Two Helices on a Hint Domain: A Binder Design Walkthrough, One Replacement at a Time

The target is a Hedgehog/Intein (Hint) domain-containing protein from Alphaproteobacteria, and the chain used here may be one domain of it. The binder is a small protein of 68 residues. Every structure described below was computed, and every change in binding was a prediction, not a measurement.

Target sequence: MKRSSRASMRHLGVLRGDGTLRCHDVVLGSARYEIDGYCTRPGEVIGSGEICMAPAELATAVGRRDLELTTEDGRVLALRFSGSRFDSRASTAHADILAGLPAEDEWRR

Starting design: NLPFDQLSNKEKVRQYLIAASRVPKLMALARGDGRLYAELERINDELMEGAAESYVRYKADEARAQQQ

The predicted pose of the binder on its target:
Amino acid sequence: MKRSSRASMRHLGVLRGDGTLRCHDVVLGSARYEIDGYCTRPGEVIGSGEICMAPAELATAVGRRDLELTTEDGRVLALRFSGSRFDSRASTAHADILAGLPAEDEWRR
Amino acid sequence: NLPFDQLSNKEKVRQYLIAASRVPKLMALARGDGRLYAELERINDELMEGAAESYVRYKADEARAQQQ
């Protein structure tokens, strides 16, 4: 069959916990996170997640570049908020994970 | 806000994954309704397929831009 391979993402698992969000050397606040990992191609992992923070702290973070989340177990994730629909009273925002995710075979279910 | 078809491929991936992150929570609530659960599984499969296709196109776009 000449159908291009049916592309599908495989869900690898979830990183979940309490961590610290910072921009460069400045701590912006404590963050509760729930981050899903997906495998697109062998060895290629992408992540997407929700970050929960105090609204005032989240408002200072949305729109910034160079954000890093330190997870509960010490992993550092580079992320960026999808801030085009941010409500300044919200305590939760979606983030794209840019780097630092576990390798495909390191996720736990 | 642009219609979905006019979003960049990177934005399409983001929208698919936002939607996909919500489906397992709905499936947990639907465990007492097998038909609804199966429909949510089908929707999730379609979201995963759409996300993957958009991701491939996004990476192709990125590769072309880097040749400049």
């Amino acid at each position: 069959m000449k159908r291009s391979s049916r592309a599908s993402m495989r869900h690898l698992g979830v990183l979940r916990g309490d961590g610290t969000l910072r921009c460069h050397d400045v701590v912006l606040g404590s963050a509760r996170y729930e981050i899903d990992g997906y495998c697109t191609r062998p060895g290629e992992v992408i992540g997407s997640g929700e970050i929960c923070m105090a609204p005032a702290e989240l408002a200072t973070a949305v729109g910034r570049r160079d954000l890093e989340l330190t997870t509960e177990d010490g992993r550092v994730l580079a992320l960026r908020f999808s801030g085009s629909r941010f409500d300044s009273r919200a305590s939760t925002a979606h983030a794209d994970i840019l780097a630092g995710l576990p390798a495909e075979d390191e996720w736990r279910r | 806000n642009l219609p979905f078809d006019q979003l960049s491929n990177k934005e399409k991936v983001r929208q698919y994954l936002i939607a996909a992150s919500r489906v397992p929570k709905l499936m947990a609530l639907a465990r007492g309704d097998g038909r609804l659960y199966a429909e949510l599984e089908r929707i999730n499969d379609e979201l995963m397929e759409g996300a993957a296709e958009s991701y491939v196109r996004y990476k192709a776009d990125e590769a072309r831009a880097q040749q400049q």

The starting design laid two helices across a face of the target built mostly from strands. On helix 1, the binder's L17 packed against the target's Y38 and S48, I18 sat against H94, R14 touched S82 and H94 and hydrogen-bonded to S82, and K25 formed a salt bridge with E34. On helix 2, the binder's Y55 packed on M9, T40, E44 and I46 and hydrogen-bonded to E44. M48 lay on M9 and Y38 and shared a backbone-to-backbone hydrogen bond with M9. The small A51 and A52 fitted close to the target's M9 and its A7 and S8, while E49 paired with R6. This was the first working design, and each variant below was judged against the working design of its moment.

1. The first replacement was K10I, on the binder's helix 1. K10 made no steady contact with the target, so a charged side chain gave way to a greasy one at a quiet spot. Toward the target, the variant was predicted to be the weaker binder, and the working design stayed as it was. I10 found no steady contact either. The contacts therefore do not explain the drop, though a lost positive charge near an acidic target may have played a part.

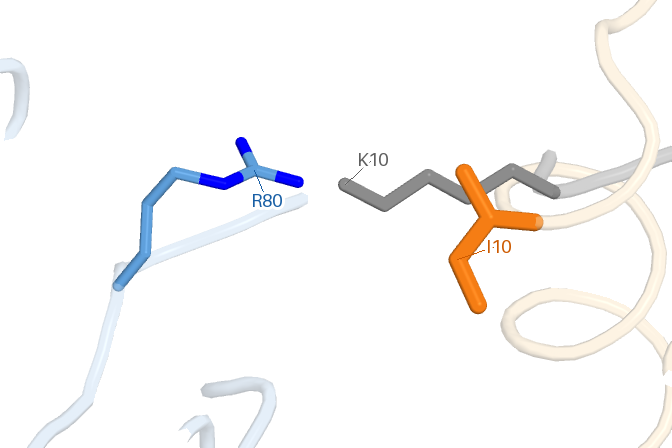
K10I on the binder, with the old side chain in gray, the new one in orange and the target's R80 in blue. Dashes in these pictures mark polar contacts in a single prediction; a bond that most other predictions lack is treated as absent in the text.

2. Next came A51F on helix 2. A51 packed on the target's M9, and phenylalanine put a large aromatic ring where there had been a single methyl group. With A51F introduced, binding to the target was predicted to weaken by a wide margin, so alanine was kept. The model could not place the variant reliably, which leaves no contacts to read. The likely reason is size: the ring may simply have been too big for the space beside M9.

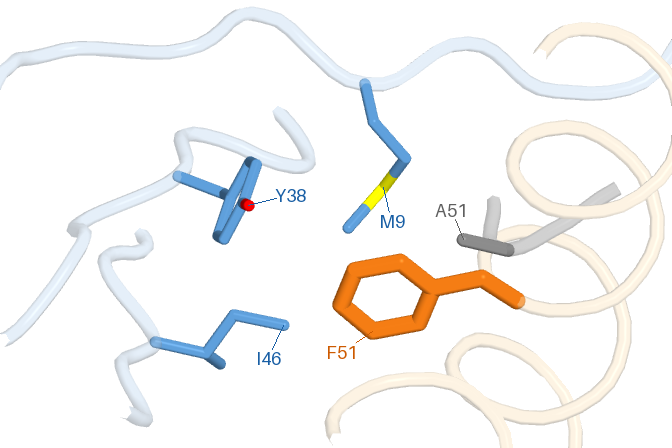
A51F on the binder, beside the target's M9, Y38 and I46.

3. Two helix 1 replacements were then made together, K10R and K25Y. K10 still had no steady partner, while K25 held the target's E34 in a salt bridge. The first swap kept the positive charge and the second removed it. The computed affinity of the K10R, K25Y variant declined relative to the working design, which was retained. No trustworthy pose came out, and the two changes cannot be separated. Losing the charge opposite E34 is a plausible contributor.

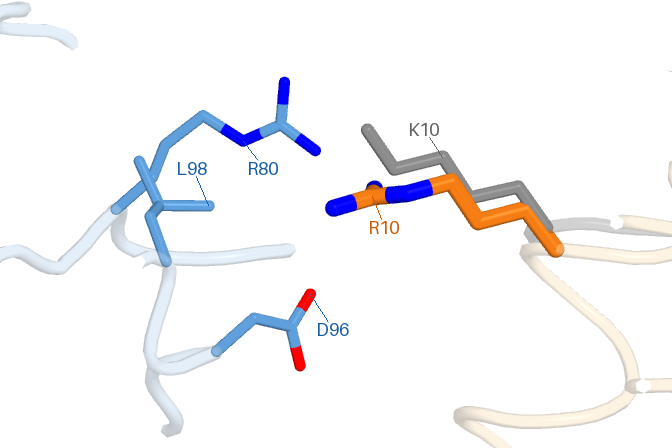
K10R on the binder, near the target's R80, D96 and L98.

4. A51 was changed again, this time by A51V, a much smaller step up from alanine than phenylalanine. The old residue's contact was the same packing on the target's M9. This variant was predicted to bind the target far more loosely, and the working design did not change. Its placement was too uncertain for contacts to be described. Valine is only modestly larger than alanine, so the result suggests that there was very little spare room here.

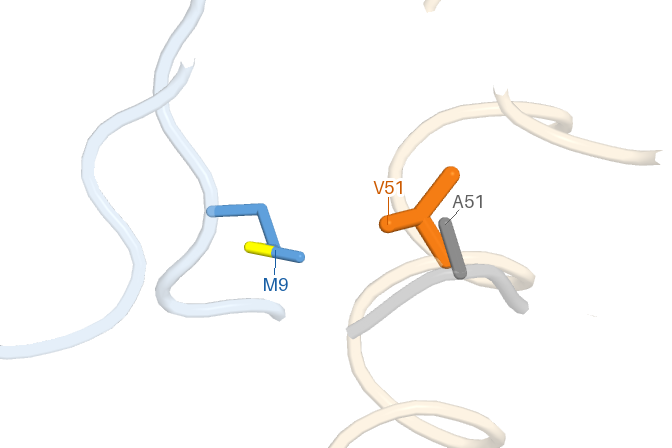
A51V on the binder, facing the target's M9.

5. K25S replaced the lysine on helix 1 that made the salt bridge with the target's E34. Serine is short, polar and uncharged. Toward the target, the K25S variant was predicted to be much the weaker binder, and K25 stayed. The modelled complex was not dependable enough to show what S25 did. Serine cannot form a salt bridge, so the unanswered charge on E34 is the simplest explanation.

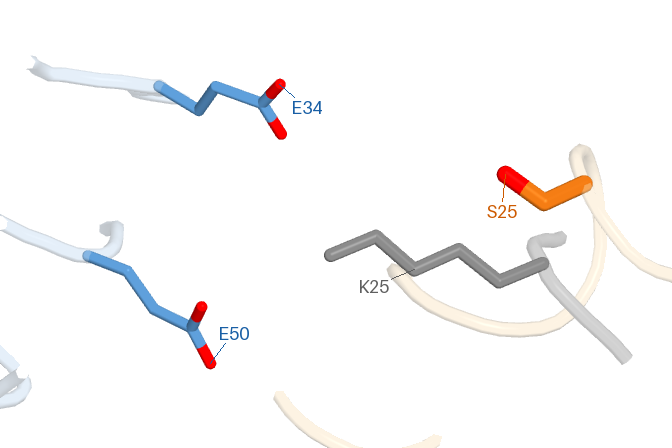
K25S on the binder, close to the target's E34 and E50.

6. L17F and A51V were introduced together, one on each helix. L17 packed on the target's Y38 and S48, and A51 on M9. Both new side chains were bulkier than the old. With the pair in place, binding was predicted to weaken greatly, and neither replacement was carried forward. The model gave no pose worth reading in detail. A51V had already fared badly by itself, so this result says little about L17F; excess bulk is a reasonable guess for the pair.

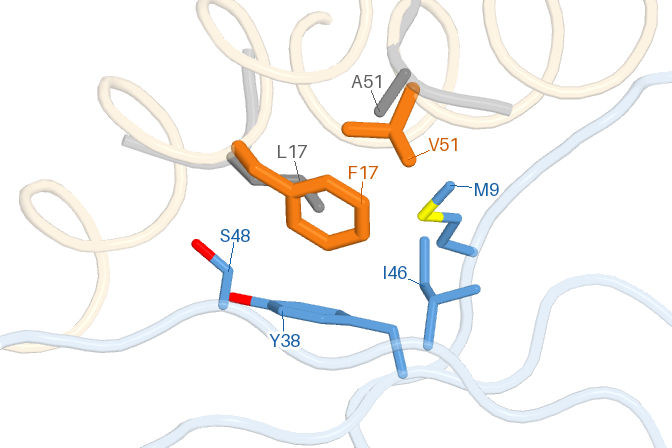
L17F and A51V, with the variant laid onto the earlier design's pose, near the target's M9, Y38, I46 and S48.

7. Another pair followed on helix 2, A51M and Y55L. A51 sat against the target's M9. Y55 covered M9, T40, E44 and I46 and hydrogen-bonded to E44. The variant's modelled affinity fell far below that of the working design, which remained in place. Once more the new arrangement could not be trusted at the level of contacts. Leucine has no hydroxyl to offer E44, which may have hurt, but the longer side chain at position 51 changed at the same time and the effects cannot be split.

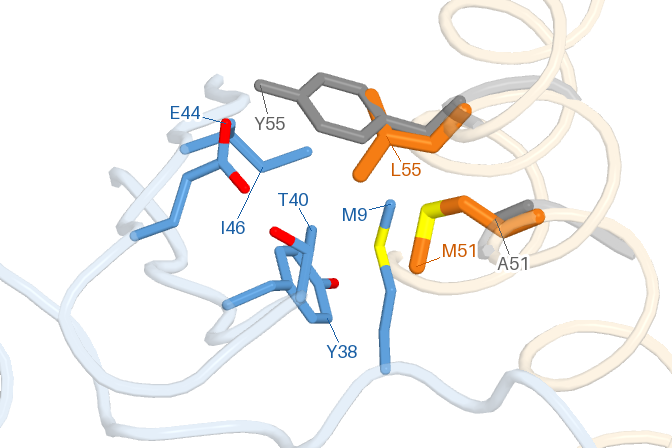
A51M and Y55L, with the variant laid onto the earlier design's pose, near the target's M9, Y38, T40, E44 and I46.

8. L17I was a subtle swap on helix 1. Leucine and isoleucine have the same number of atoms and are equally greasy, differing only in where the side chain branches. L17 packed on the target's Y38 and S48. The isoleucine variant was predicted to hold the target much more loosely, and leucine was kept. No firm pose was available for I17. With size and polarity unchanged, the shape of the side chain is the likeliest culprit.

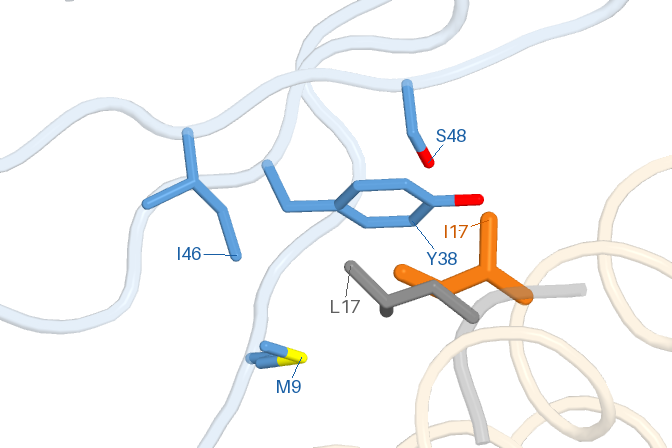
L17I on the binder, near the target's M9, Y38, I46 and S48.

9. Q15E and R22Y came together on helix 1. Neither Q15 nor R22 had a steady contact with the target. One replacement added a negative charge; the other exchanged a positive charge for an aromatic ring with a hydroxyl. Toward the target, this variant was predicted to be the stronger binder, and both replacements were carried into the working design. E15 still had no steady partner, Y22 only grazed the target's E50, and R14 lost its hydrogen bond to S82. These contacts hardly account for the gain, and it cannot be assigned to either change.

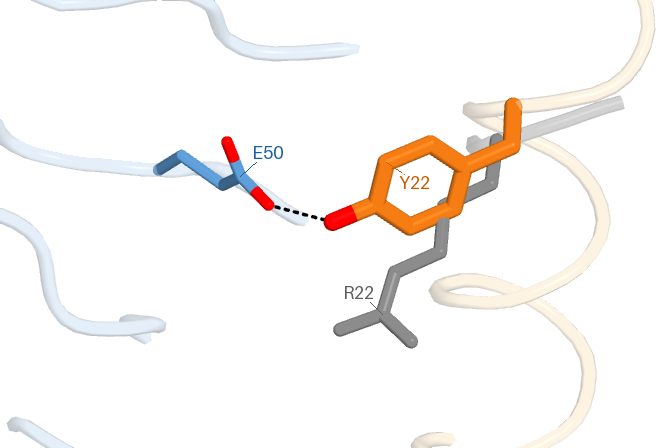
R22Y on the binder, beside the target's E50.

10. L17V and D45Q were tried on the updated working design. L17 packed on the target's Y38 and S48, while D45, on helix 2, had no steady contact. With both introduced, binding was predicted to weaken by a large amount, so neither was kept. The variant's pose was too unsure to interpret. Valine is smaller than leucine and may have filled the space against Y38 and S48 less well, though D45Q was present too.

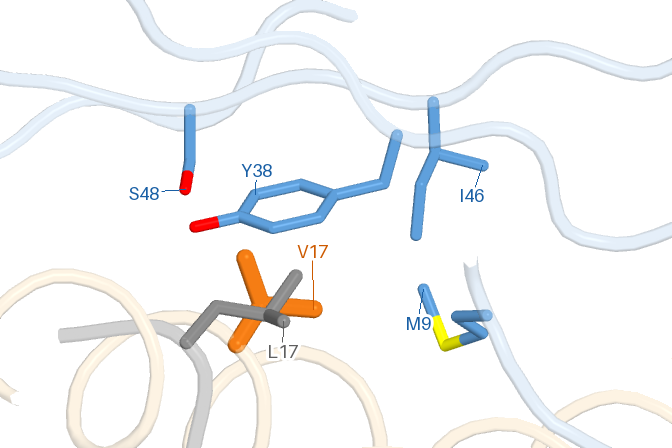
L17V on the binder, near the target's M9, Y38, I46 and S48.

11. R14W and L17F changed two helix 1 residues at once. R14 was packed on the target's H94, and L17 on Y38 and S48. Both positions received large aromatic rings, and position 14 lost its positive charge. The computed affinity dropped well below that of the working design, which was left unaltered. The prediction did not settle on a believable placement. Two bulky rings so close together may have been hard to accommodate, but which one mattered more is unknown.

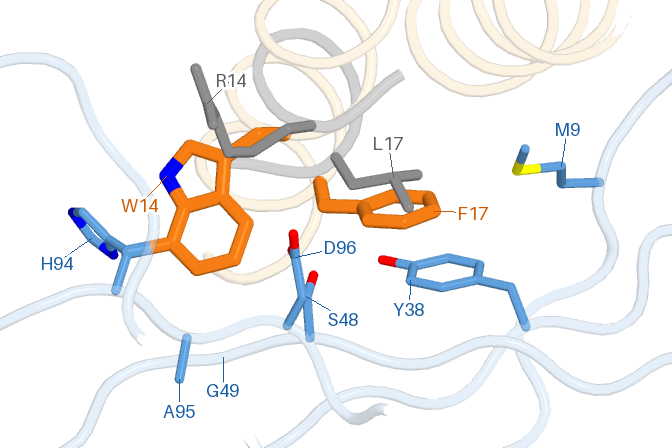
R14W and L17F on the binder, near the target's M9, Y38, S48, G49, H94, A95 and D96.

12. K10F returned to the quiet position on helix 1, where K10 had no steady contact with the target. It traded a flexible charged chain for a flat aromatic ring. The K10F variant was predicted to bind the target more tightly, and F10 joined the working design. The ring packed on the target's D96, and the binder's R14 gained a salt bridge with that same residue. The broad aromatic surface probably found a contact that the slimmer isoleucine had not.

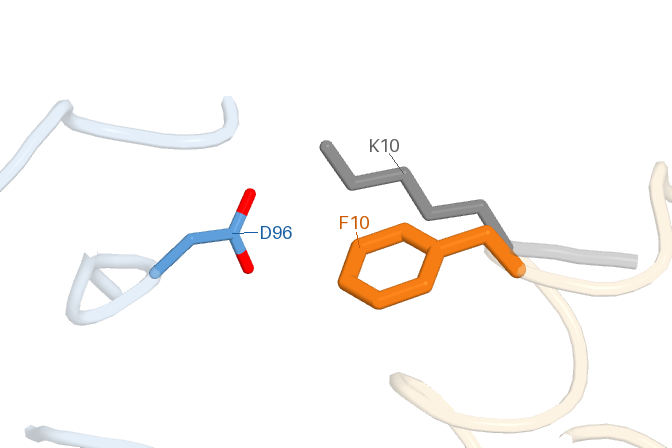
K10F on the binder, against the target's D96.

13. S21R placed a long, positively charged side chain on helix 1. S21 had made only light contact with the target's D36 and Y38. Toward the target, the variant was predicted to be the weaker binder, and serine stayed. On paper the new contacts looked attractive: R21 formed salt bridges with E34, D36 and E50 and packed on E50. The contacts alone do not explain the loss, a reminder that more salt bridges need not mean a better design.

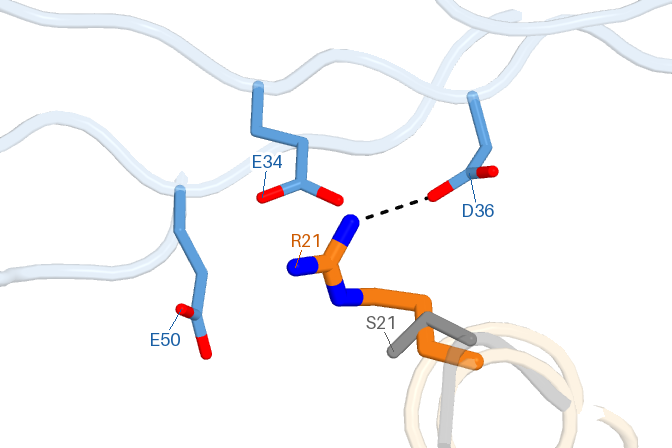
S21R on the binder, among the target's E34, D36 and E50.

14. R14M and I18L were introduced together on helix 1. R14 packed on the target's S82 and H94 and held D96 in a salt bridge, while I18 packed on H94. With these two replacements, binding was predicted to weaken severely, and the working design stood. M14 packed on D96, L18 kept its place against H94, and the binder's F10 lost its contact with D96. Methionine carries no charge to pair with D96, which probably contributed, although I18L cannot be cleared.

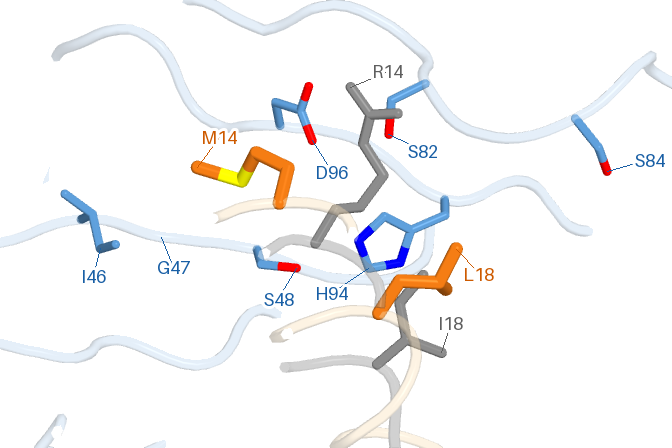
R14M and I18L on the binder, near the target's I46, G47, S48, S82, S84, H94 and D96.

15. P24R changed a helix 1 proline that had no steady contact with the target. Arginine brought length, a positive charge and hydrogen-bonding ability. The variant's modelled affinity improved over the working design, and R24 was carried forward. It packed on the target's H11 and Y38, hydrogen-bonded to Y38 and formed a salt bridge with D36, while S21 gained a hydrogen bond to D36. There were costs: M48 lost its backbone hydrogen bond with M9, and K59 came near the like-charged R41. The opposite charges of R24 and D36 offer a natural reason for the gain.

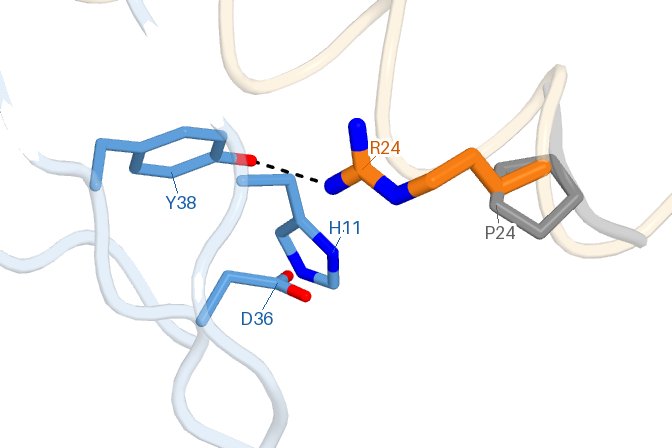
P24R on the binder, reaching the target's H11, D36 and Y38.

16. Y55W exchanged one aromatic residue for a larger one on helix 2. Y55 packed on the target's M9, T40, E44 and I46 and hydrogen-bonded to E44. The tryptophan variant was predicted to bind the target just about as well as the working design, and tyrosine was retained. W55 still packed on M9, T40 and I46 and kept a hydrogen bond to E44. Elsewhere, E15 gained a hydrogen bond to S84, and K59 no longer crowded R41. Both side chains are aromatic and can hydrogen-bond, which fits the near tie.

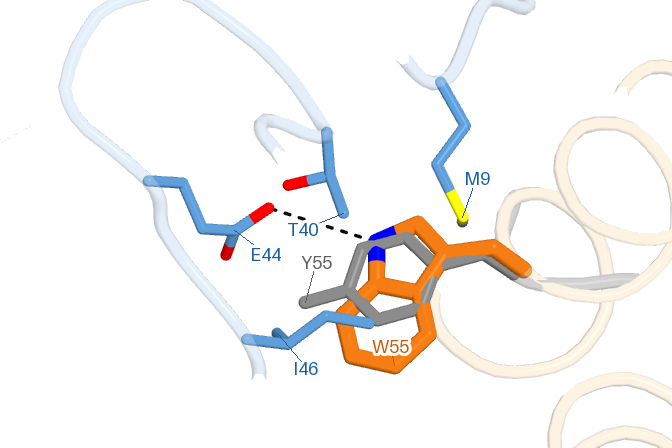
Y55W on the binder, over the target's M9, T40, E44 and I46.

17. E15D shortened an acidic side chain on helix 1 while keeping its charge. In the working design, E15 had come to form a salt bridge with the target's R85. Toward the target, the E15D variant was predicted to be the weaker binder, and glutamate was kept. D15 made no steady contact, and R14 also lost its salt bridge with D96. The shorter side chain probably could not reach R85.

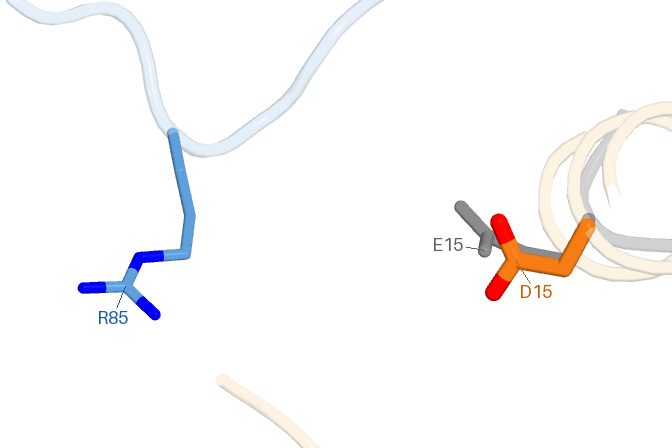
E15D on the binder, facing the target's R85.

18. E15P removed the acid at the same position altogether. E15 again started from its salt bridge with the target's R85, and proline offered neither charge nor length. With E15P introduced, binding to the target was predicted to weaken, so E15 stayed in the working design. P15 had no steady contact with the target. The lost charge pairing with R85 is the likely reason, in line with the aspartate result.

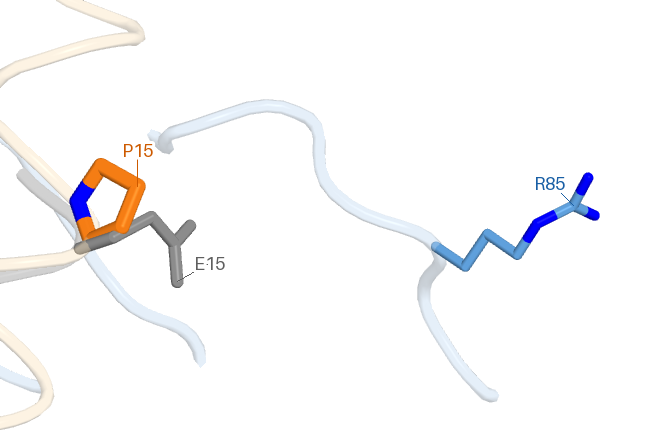
E15P on the binder, facing the target's R85.

The best design overall was therefore the one carrying K10F, Q15E, R22Y and P24R, and it was predicted to bind far better than the starting design.

Final design: NLPFDQLSNFEKVREYLIAASYVRKLMALARGDGRLYAELERINDELMEGAAESYVRYKADEARAQQQ

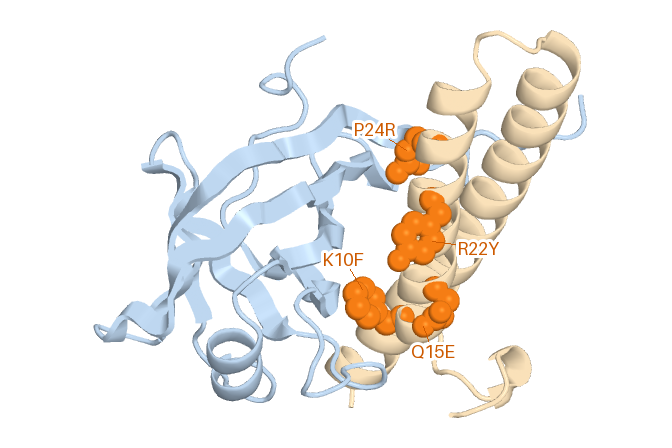
The whole final complex, with the target in pale blue, the binder in pale orange and the side chains that differ from the start as orange spheres.

What does this target want from a binder? The predictions favor a snug, greasy center ringed by well-matched charges. At the center, position 17 on helix 1 is best left as leucine: isoleucine alone was costly, and valine and phenylalanine fared badly in company with other changes. Position 51 on helix 2 calls for alanine, since both valine and phenylalanine alone were predicted to be far worse. Position 55 wants an aromatic residue that can hydrogen-bond to the target's E44; tyrosine and tryptophan served about equally well.

Around that center, the target's acidic residues favor positive partners, but placement matters. Lysine at position 25 faces E34, and serine there was costly. Arginine at position 24 reaches D36 and Y38 and helped, whereas arginine at position 21 did not, despite its salt bridges. Arginine at position 14 pairs with D96 and looks worth keeping, though it was only ever replaced alongside a neighbor. On the basic side, position 15 favors glutamate, long enough to reach R85; aspartate and proline both lost that contact.

At the edge, position 10 favors phenylalanine against D96 over lysine or isoleucine. Tyrosine at position 22, which hydrogen-bonds to E50 in the final model, arrived with Q15E, so its own share of the gain remains open. The predictions advise against adding bulk beside M9, reshaping the leucine at 17, or removing a charge that already has a partner. They also advise against judging a replacement by its number of contacts alone.